User: What chemical problem does this site on Maeo_0138, from Methanococcus aeolicus, pose for a 94-residue minibinder?

Target: MEKLSFEEGKFAVKFARINIECYLSGVHYVVDDLPPIFKKPRGVFTTLYTYPKRNLRGCIGIPEPVMPLIDALKEASISASVDDPRFPPVGRMELRDITIEISILTPPKLVEANSPADYLEKIKVGRDGLIIEYGTYRGLLLPQVPIEHNWDIGEYLANLCLKAGLPVDTWIKKKVNIYSFESQIFKELSPNGKIVEEK

Starting binder: MTLLQEVRAAIYRIARKYSRYFILPIYDEDDLLYQMAFLLAYINDREDFEYFHGLAERLYRRIARRTGDEEKLRRFRRMLREARREFQERIRRR

Structure prediction before any mutation:
């Protein structure tokens, strides 16, 4: 199954919190009953927000599936808490004023296109994150990005090209590879509180 | 290739080479520099470091020409200086 169940998503959020708590306290954390999907390669982001104001406090991720989900989650959760250069490291006591959000990415799949028009039909703004690949050029945009900028599909694809360091019309004029993926978001409603999946 | 295009391409290349695809939400050029500062900590090759750090310095200068926010500029300078100091320490330990 490409997507996590709610219980698997809840596990990811709880794991991230405990992993950060242990790291900040200098205690090692051992996980025994790891759900099998966590052994498979997946992209993941850990996002921390202040509570109750919900200001960004840290956001680090590994978007491509280059290591098992559990390992990516370990690294992303720690890095979001102490390695995001925009913010000071999270303090031990501060974590109780922070909510955790985990974004787990589906494996990217090639968008089959015989012409540029096929991309317009097959890609859905707000659902799909995208990766473009052309020679050595590569770029990635997450599904929420075009929504945040209020882009239509043409603007999304143009900006995807720019992200890769390519001319904005490369997706029209050249034979490119575009991969799509989706994001599942599991989050705490309050620090160490109820966990929900954002739909 | 423009500076911003070169910065974006370099970010992706370095992140892939060192198996670090830590993507911060990127809203502006400040965020690009923060992303570069994050990645500098993972570079172990002197040639890669000098290229990437030099590119970050160029982005810093572009930002500095466009803002009068002195506190932000001091933070960026500190970040880039610390990245070099930490790199030198990593190389010495090998």
């Amino acid at each position: 199954m490409e997507k996590l169940s709610f219980e698997e998503g809840k596990f990811a959020v709880k794991f991230a919190r405990i992993n950060i708590e242990c790291y900040l306290s200098g205690v090692h954390y051992v996980v025994d009953d790891l759900p099998p999907i966590f052994k498979k390669p997946r992209g993941v982001f850990t996002t921390l927000y202040t509570y109750p104001k919900r200001n960004l406090r840290g956001c680090i991720g590994i978007p491509e599936p280059v290591m098992p989900l559990i390992d990516a989650l370990k690294e992303a959760s720690i890095s979001a808490s102490v390695d995001d250069p925009r913010f000071p490291p999270v303090g031990r006591m501060e974590l109780r004023d922070i909510t955790i959000e985990i974004s787990i990415l589906t494996p990217p799949k090639l968008v089959e296109a015989n012409s540029p028009a096929d991309y317009l039909e097959k890609i859905k703004v707000g659902r799909d994150g995208l990766i473009i690949e052309y020679g050595t050029y590569r770029g990635l945009l997450l599904p929420q990005v075009p929504i945040e900028h209020n882009w239509d599909i043409g603007e999304y694809l143009a900006n995807l090209c720019l992200k890769a360091g390519l001319p904005v019309d490369t997706w029209i004029k050249k034979k490119v590879n575009i991969y799509s993926f989706e994001s599942q978001i599991f989050k705490e409603l309050s620090p160490n509180g109820k966990i929900v999946e954002e739909k | 290739m423009t500076l911003l295009q070169e910065v974006r391409a370099a970010i992706y290349r370095i992140a892939r080479k060192y198996s670090r695809y830590f993507i911060l939400p990127i809203y502006d050029e400040d965020d690009l520099l923060y992303q570069m500062a994050f990645l500098l900590a993972y570079i172990n090759d002197r040639e890669d470091f000098e290229y990437f750090h030099g590119l970050a310095e160029r982005l810093y200068r572009r930002i500095a020409r466009r803002t009068g926010d002195e506190e932000k500029l001091r933070r960026f300078r500190r970040m880039l200086r610390e990245a070099r100091r930490e790199f030198q320490e990593r190389i010495r330990r090998r």

Model: The site mixes exposed strand backbone, hydrophobic patches and charges of both signs, so a binder must cover nonpolar surface while satisfying the polar groups beside it. All structures and binding effects here are computed rather than measured. Each trial alters the parent sequence, the best binder so far.

User: How does affinity change with histidine in place of Gln5, tyrosine in place of Arg16 and glutamine in place of Pro25?

Model: Predicted affinity falls slightly. His5 and Tyr16 add packing on the target's Leu162 and Glu64, respectively, but position 25 loses its backbone hydrogen bond to target Arg86. That loss may outweigh the gains, though no substitution is isolated.

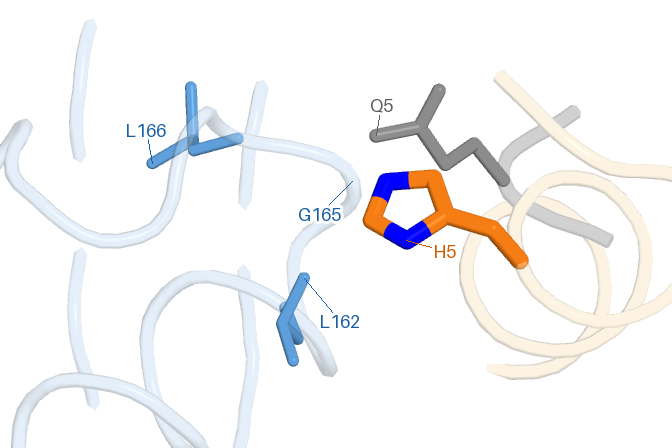
Histidine in place of Gln5 near target Leu162 and Gly165, with the old side chain gray, the new orange and target residues blue. These views use one predicted model apiece and draw its polar contacts as dashes; the description keeps to bonds found in a majority of the models.

User: How would the binder fare with histidine in place of Ile23, threonine in place of Pro25 and tryptophan in place of Asp31?

Model: Far worse than the parent sequence, by prediction. In the parent, Pro25 bonds through its backbone to target Arg86, which Asp31 grazes. The variant cannot be placed reliably, so its contacts offer no explanation.

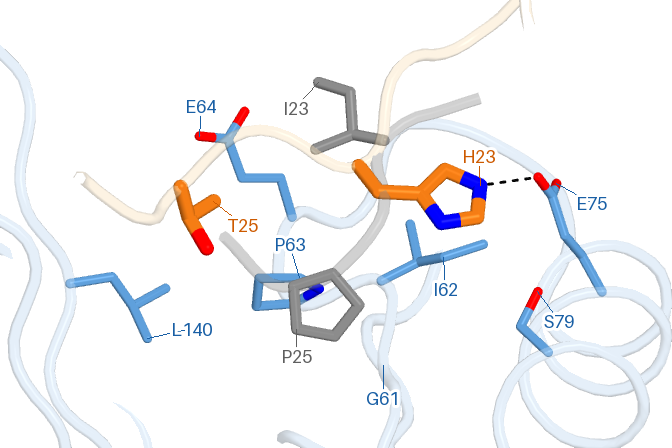
Histidine and threonine in place of Ile23 and Pro25, with the old binder overlaid on the new pose and target Gly61 to Glu64 shown.

User: Summarise the consequence of asparagine in place of Tyr42.

Model: Predicted binding is essentially unaltered. Tyr42, on the binder's second helix, only brushes target Ser79 and Asp83, and asparagine makes no lasting contact, suggesting a peripheral position. The parent sequence stays.

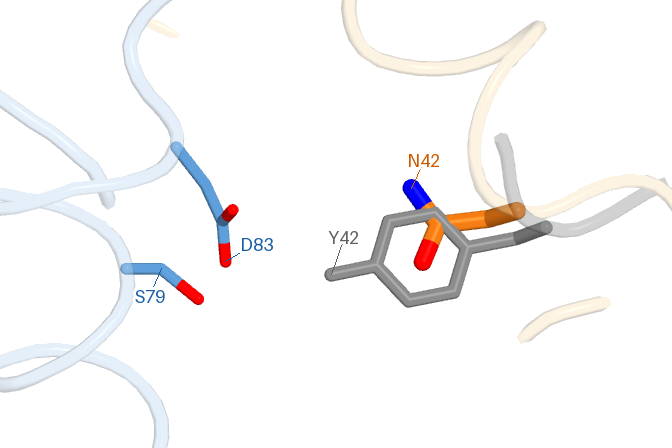
Asparagine in place of Tyr42, with target Ser79 and Asp83.

User: Does the binder retain less affinity with tyrosine in place of Arg8 and tryptophan in place of Tyr12?

Model: No, it is predicted to hold far more, and both first-helix substitutions enter the parent sequence. Tyr8 lies against target Leu162 and Lys163 as arginine does, but plausibly benefits from bringing no positive charge to that lysine. Trp12 trades a hydrogen bond to target Glu64 for one to the target's Arg138 backbone, and reaches its Leu140. This trial cannot divide the credit.

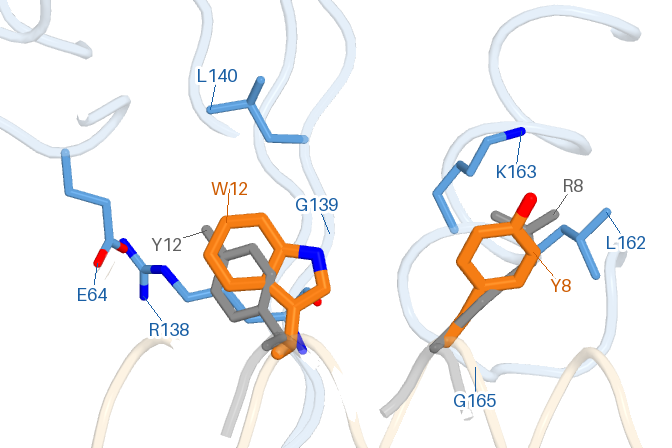
Tyrosine and tryptophan in place of Arg8 and Tyr12, with target Arg138, Leu140, Leu162 and Lys163.

User: Rate glutamate in place of Trp12, with arginine in place of Leu24, as positive, negative or null.

Model: Negative for predicted affinity. Glu12 gives up contact with target Gly139 and Leu140 and sits near the like-charged target Glu64. On the binder's strand, Arg24 gains a hydrogen bond to target Gln144 but loses backbone bonds to target Cys59 and Arg86. Either substitution could be responsible.

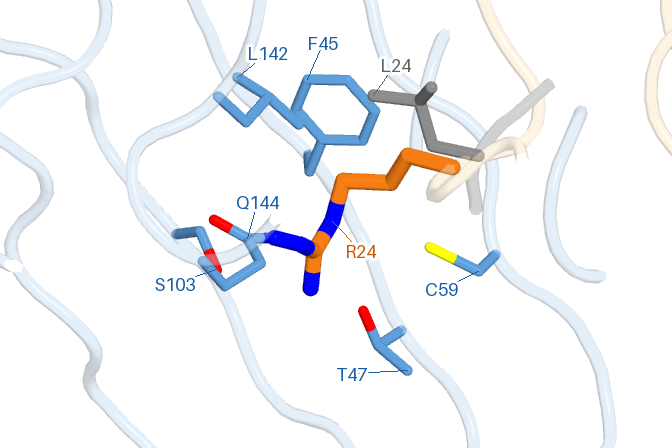
Arginine in place of Leu24, with target Phe45, Cys59, Leu142 and Gln144.

User: Do alanine in place of Gln5, glutamate in place of Arg16 and tryptophan in place of Asp31 hurt binding?

Model: Yes, predicted binding suffers greatly, and no dependable pose emerges. Glutamate could not preserve the parent's salt bridge from Arg16 to target Glu64, but the other substitutions may matter as much.

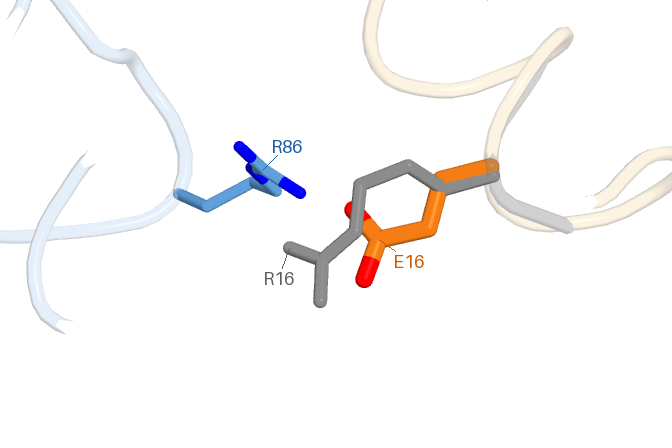
Glutamate in place of Arg16, with the old binder overlaid on the new pose and target Arg86 shown.

User: Describe the effect of leucine in place of Tyr8 and glutamine in place of Tyr34.

Model: Predicted affinity falls sharply. Two rings disappear, Tyr8 from the target's Leu162 and Lys163, and Tyr34 from its Pro85 and Arg86. Lost aromatic packing is a reasonable guess, though the variant's placement is uncertain.

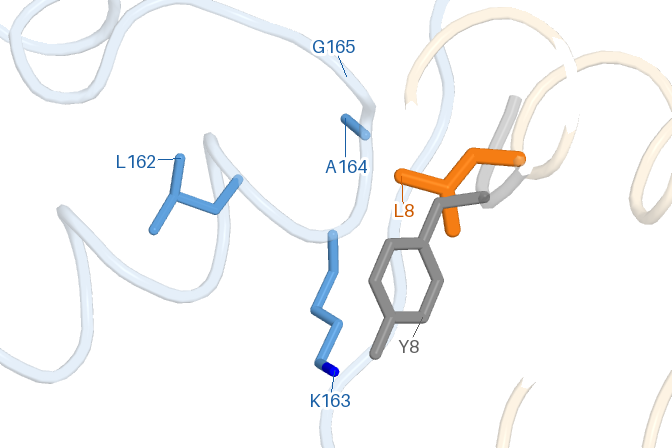
Leucine in place of Tyr8, with target Leu162 and Lys163.

User: Were the binder to carry phenylalanine in place of Gln5, leucine in place of Trp12 and glutamine in place of Arg16, how would it fare?

Model: It is expected to fare far worse. Phe5 adds packing on target Leu162 and Leu166, but Leu12 scarcely reaches target Arg138, Gln16 loses the salt bridge to target Glu64, and the binder shifts. The middle of the first helix seems to lose its hold.

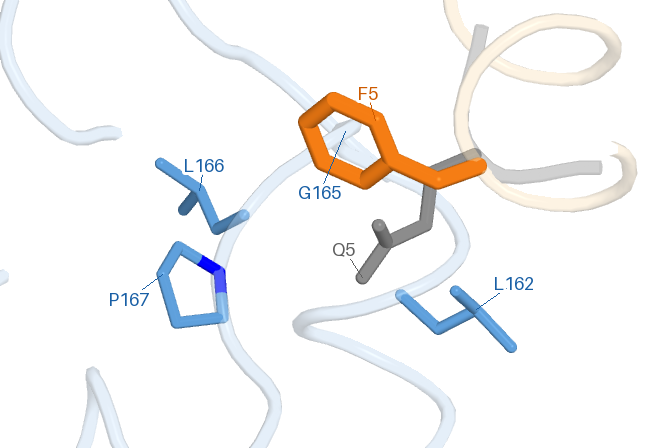
Phenylalanine in place of Gln5, with target Leu162, Gly165 and Leu166.

User: Summarise the consequence of histidine in place of Arg20 and glutamine in place of Ile23.

Model: Modelled binding is about the same, so the parent sequence stands. His20 keeps the loop's contact with target Val66. Gln23 still rests on target Ile60 and Pro85, exchanging packing on target Arg86 for a hydrogen bond to target Asp84.

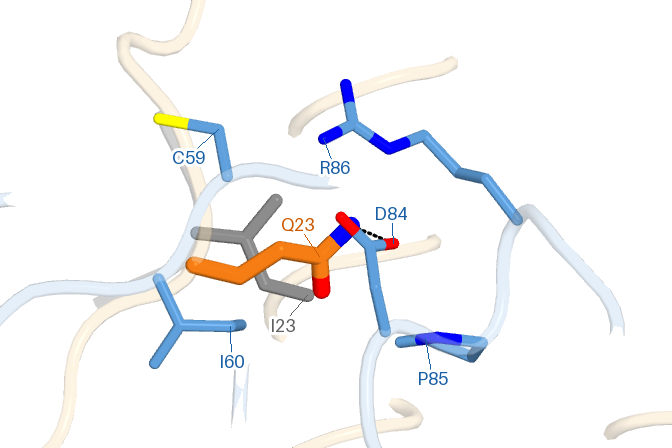
Glutamine in place of Ile23, with target Ile60, Asp84 and Pro85.

User: Does tyrosine in place of Trp12 leave less affinity?

Model: No, predicted affinity is about the same. Either ring covers target Arg138 and Gly139 and supplies a hydrogen bond, tyrosine's going to target Glu64. Since this reversal costs little, Tyr8 probably accounts for most of the earlier gain. The parent sequence keeps Trp12.

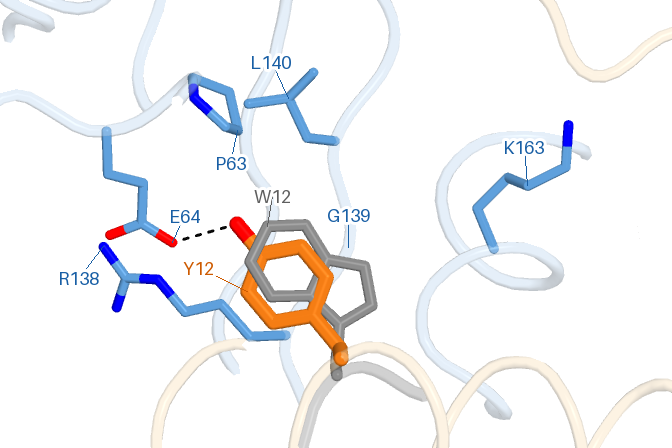
Tyrosine in place of Trp12, with target Glu64, Arg138 and Gly139.

User: Rate tyrosine in place of Ile23 together with tryptophan in place of Pro25.

Model: Negative, the predictions say. Position 23 leaves the target's Ile60, Pro85 and Arg86 for its Phe45 and Pro63. Tyr23 and Trp25 pair with the backbone of target Gly61 and Cys59, partners of Phe22 and Leu24 in the parent. The strand appears to slip, which may explain why Arg16 loses its contacts with target Glu64 and Arg138.

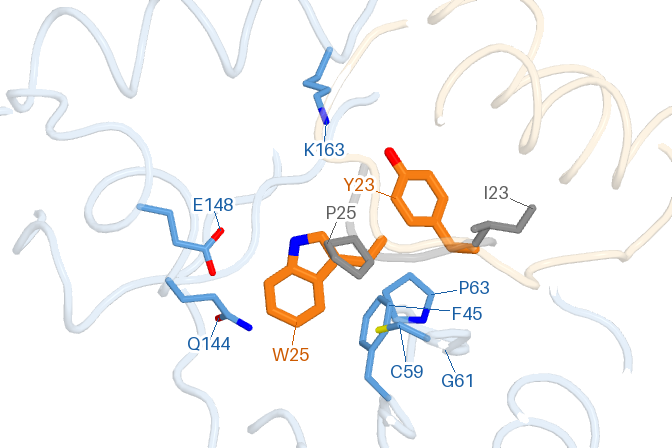
Tyrosine and tryptophan in place of Ile23 and Pro25, with the old binder overlaid on the new pose and target Phe45, Cys59 and Gly61 shown.

User: Does tyrosine in place of Asp31 hurt binding?

Model: Yes, the predicted loss is large, with no credible pose. Asp31, on the second helix, only skims target Arg86, although they form a salt bridge in some variants. Both trials with tryptophan here also fare far worse, suggesting that this position needs negative charge, small size or both.

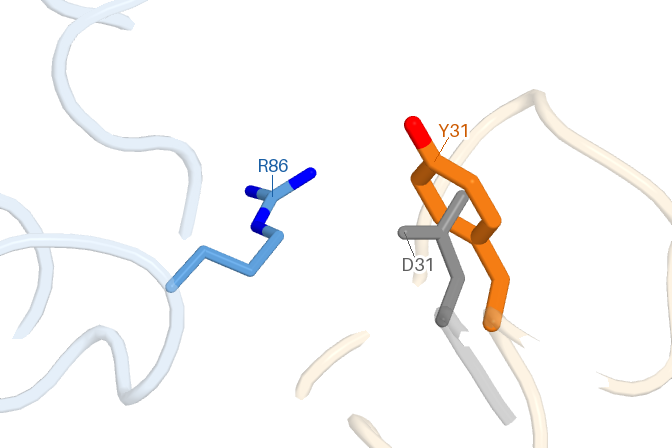
Tyrosine in place of Asp31, with target Arg86.

User: Describe the change with isoleucine in place of Phe22.

Model: Predicted affinity dips slightly. Phe22 pairs with the target's Gly61 backbone and rests on its Pro63, whereas Ile22 meets target Ile60, Ile62 and Glu75 in a shifted pose. The new packing may not fully repay contacts lost elsewhere, including Trp12's with target Leu140.

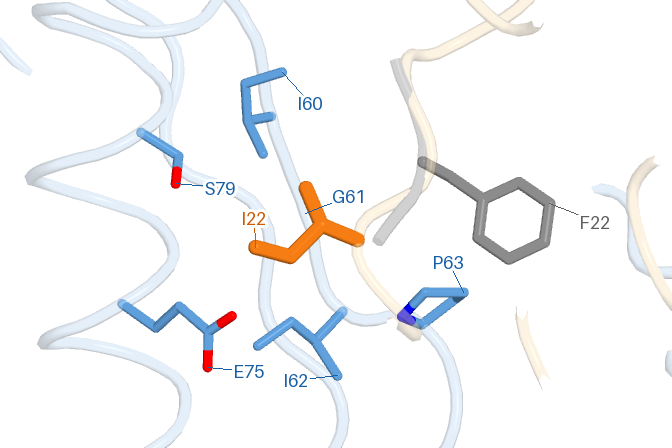
Isoleucine in place of Phe22, with target Ile60, Ile62 and Glu75.

User: How would the binder fare with only histidine in place of Arg20?

Model: Better, by prediction, and His20 joins the parent sequence. Both side chains touch target Val66, so the contacts do not explain the gain. The earlier neutral pairing suggests that Gln23 offsets this benefit.

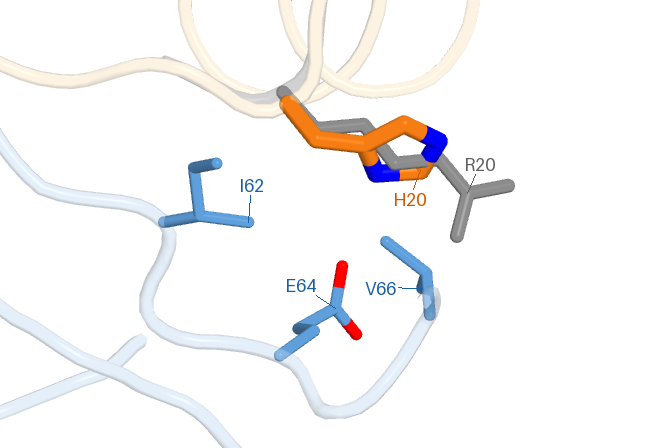
Histidine in place of Arg20, with target Ile62, Glu64 and Val66.

User: Summarise the consequence of valine in place of Ala9 and asparagine in place of Tyr27.

Model: Computed binding is little changed, and neither is kept. Valine meets target Tyr137 just as alanine does. Tyr27, in a loop, hardly reaches target Glu148, so asparagine's lack of contact probably costs little.

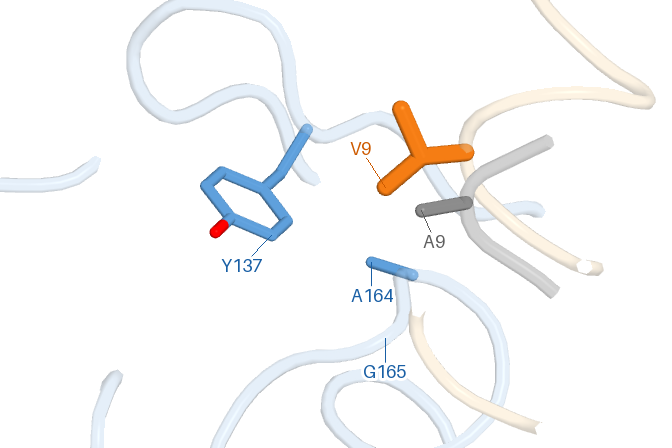
Valine in place of Ala9, with target Tyr137.

User: Does leucine in place of Ile23 leave less affinity?

Model: No, it is predicted to retain about the same. The pose moves, and position 23 exchanges packing on the target's Ile60 and Arg86 for its Pro63 and a backbone bond to its Gly61. The arrangements seem comparable, and Ile23 stays.

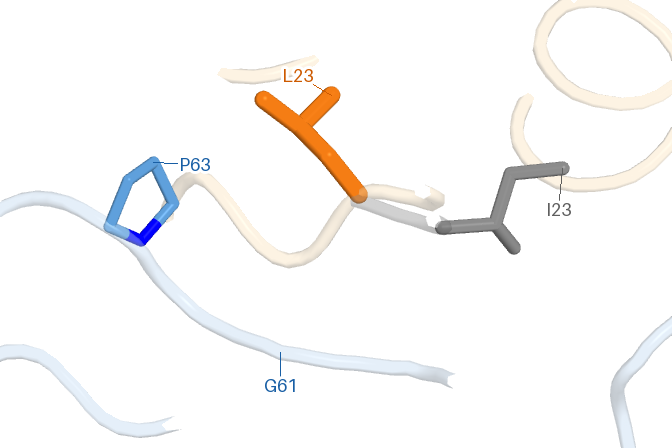
Leucine in place of Ile23, with the old binder overlaid on the new pose and target Gly61 and Pro63 shown.

User: Rate arginine in place of Gln5, lysine in place of Tyr21 and arginine in place of Glu47.

Model: Strongly positive for predicted affinity, and all are kept. Lys21 preserves tyrosine's packing on target Ile62 and Glu75, turns the hydrogen bond with that glutamate into a salt bridge, and adds packing on target Ile60 and a hydrogen bond to target Ser79. A hydrocarbon chain with a charged tip plausibly suits this mixed patch. Arg5 keeps target Gly165 and reaches target Pro167, while position 47, on the third helix, has no stable contact before or after. No substitution can be credited alone.

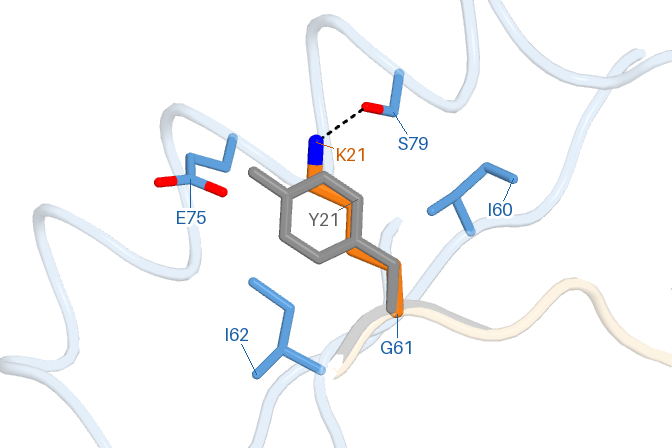
Lysine in place of Tyr21, with target Ile60, Ile62, Glu75 and Ser79.

User: Which design ranks best overall?

Model: The one carrying Arg5, Tyr8, Trp12, His20, Lys21 and Arg47, predicted to bind far better than the start.

Its sequence: MTLLREVYAAIWRIARKYSHKFILPIYDEDDLLYQMAFLLAYINDRRDFEYFHGLAERLYRRIARRTGDEEKLRRFRRMLREARREFQERIRRR

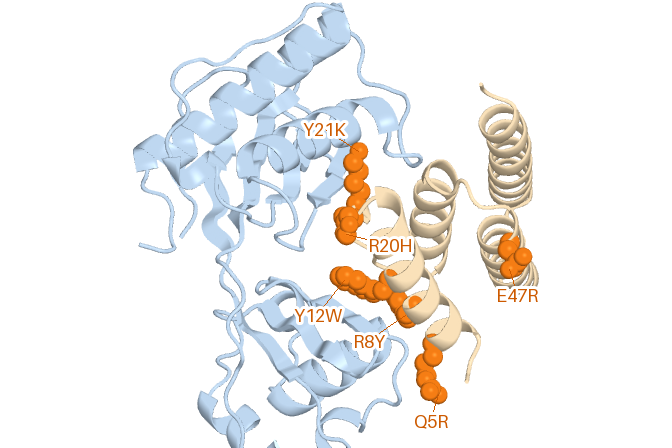
The final complex, with the target pale blue, the binder pale orange and side chains that differ from the start as orange spheres.

User: What does this target want from a binder?

Model: The predictions favor aromatic rings on the first helix: tyrosine at 8 against target Leu162 and Lys163, and tryptophan or tyrosine at 12 over target Arg138 and Gly139, with Arg16 nearby to pair with target Glu64. In the following loop they favor histidine at 20 and, as part of a combined change, lysine at 21 facing target Glu75.

The binder's Phe22 and Leu24 supply hydrophobic packing and backbone pairing with target Gly61 and Cys59. On its second helix, Tyr34 and Phe38 cover the surface around target Pro85, though neither is tested alone. Binder positions 9, 27 and 42 appear more tolerant.

Above all, the predictions argue against a bulky aromatic in place of Asp31. With less certainty, because the substitutions come in groups, they also disfavor removing the rings at 8, 12 or 34, placing acids near target Glu64, and loading positions 23 and 25 with large rings.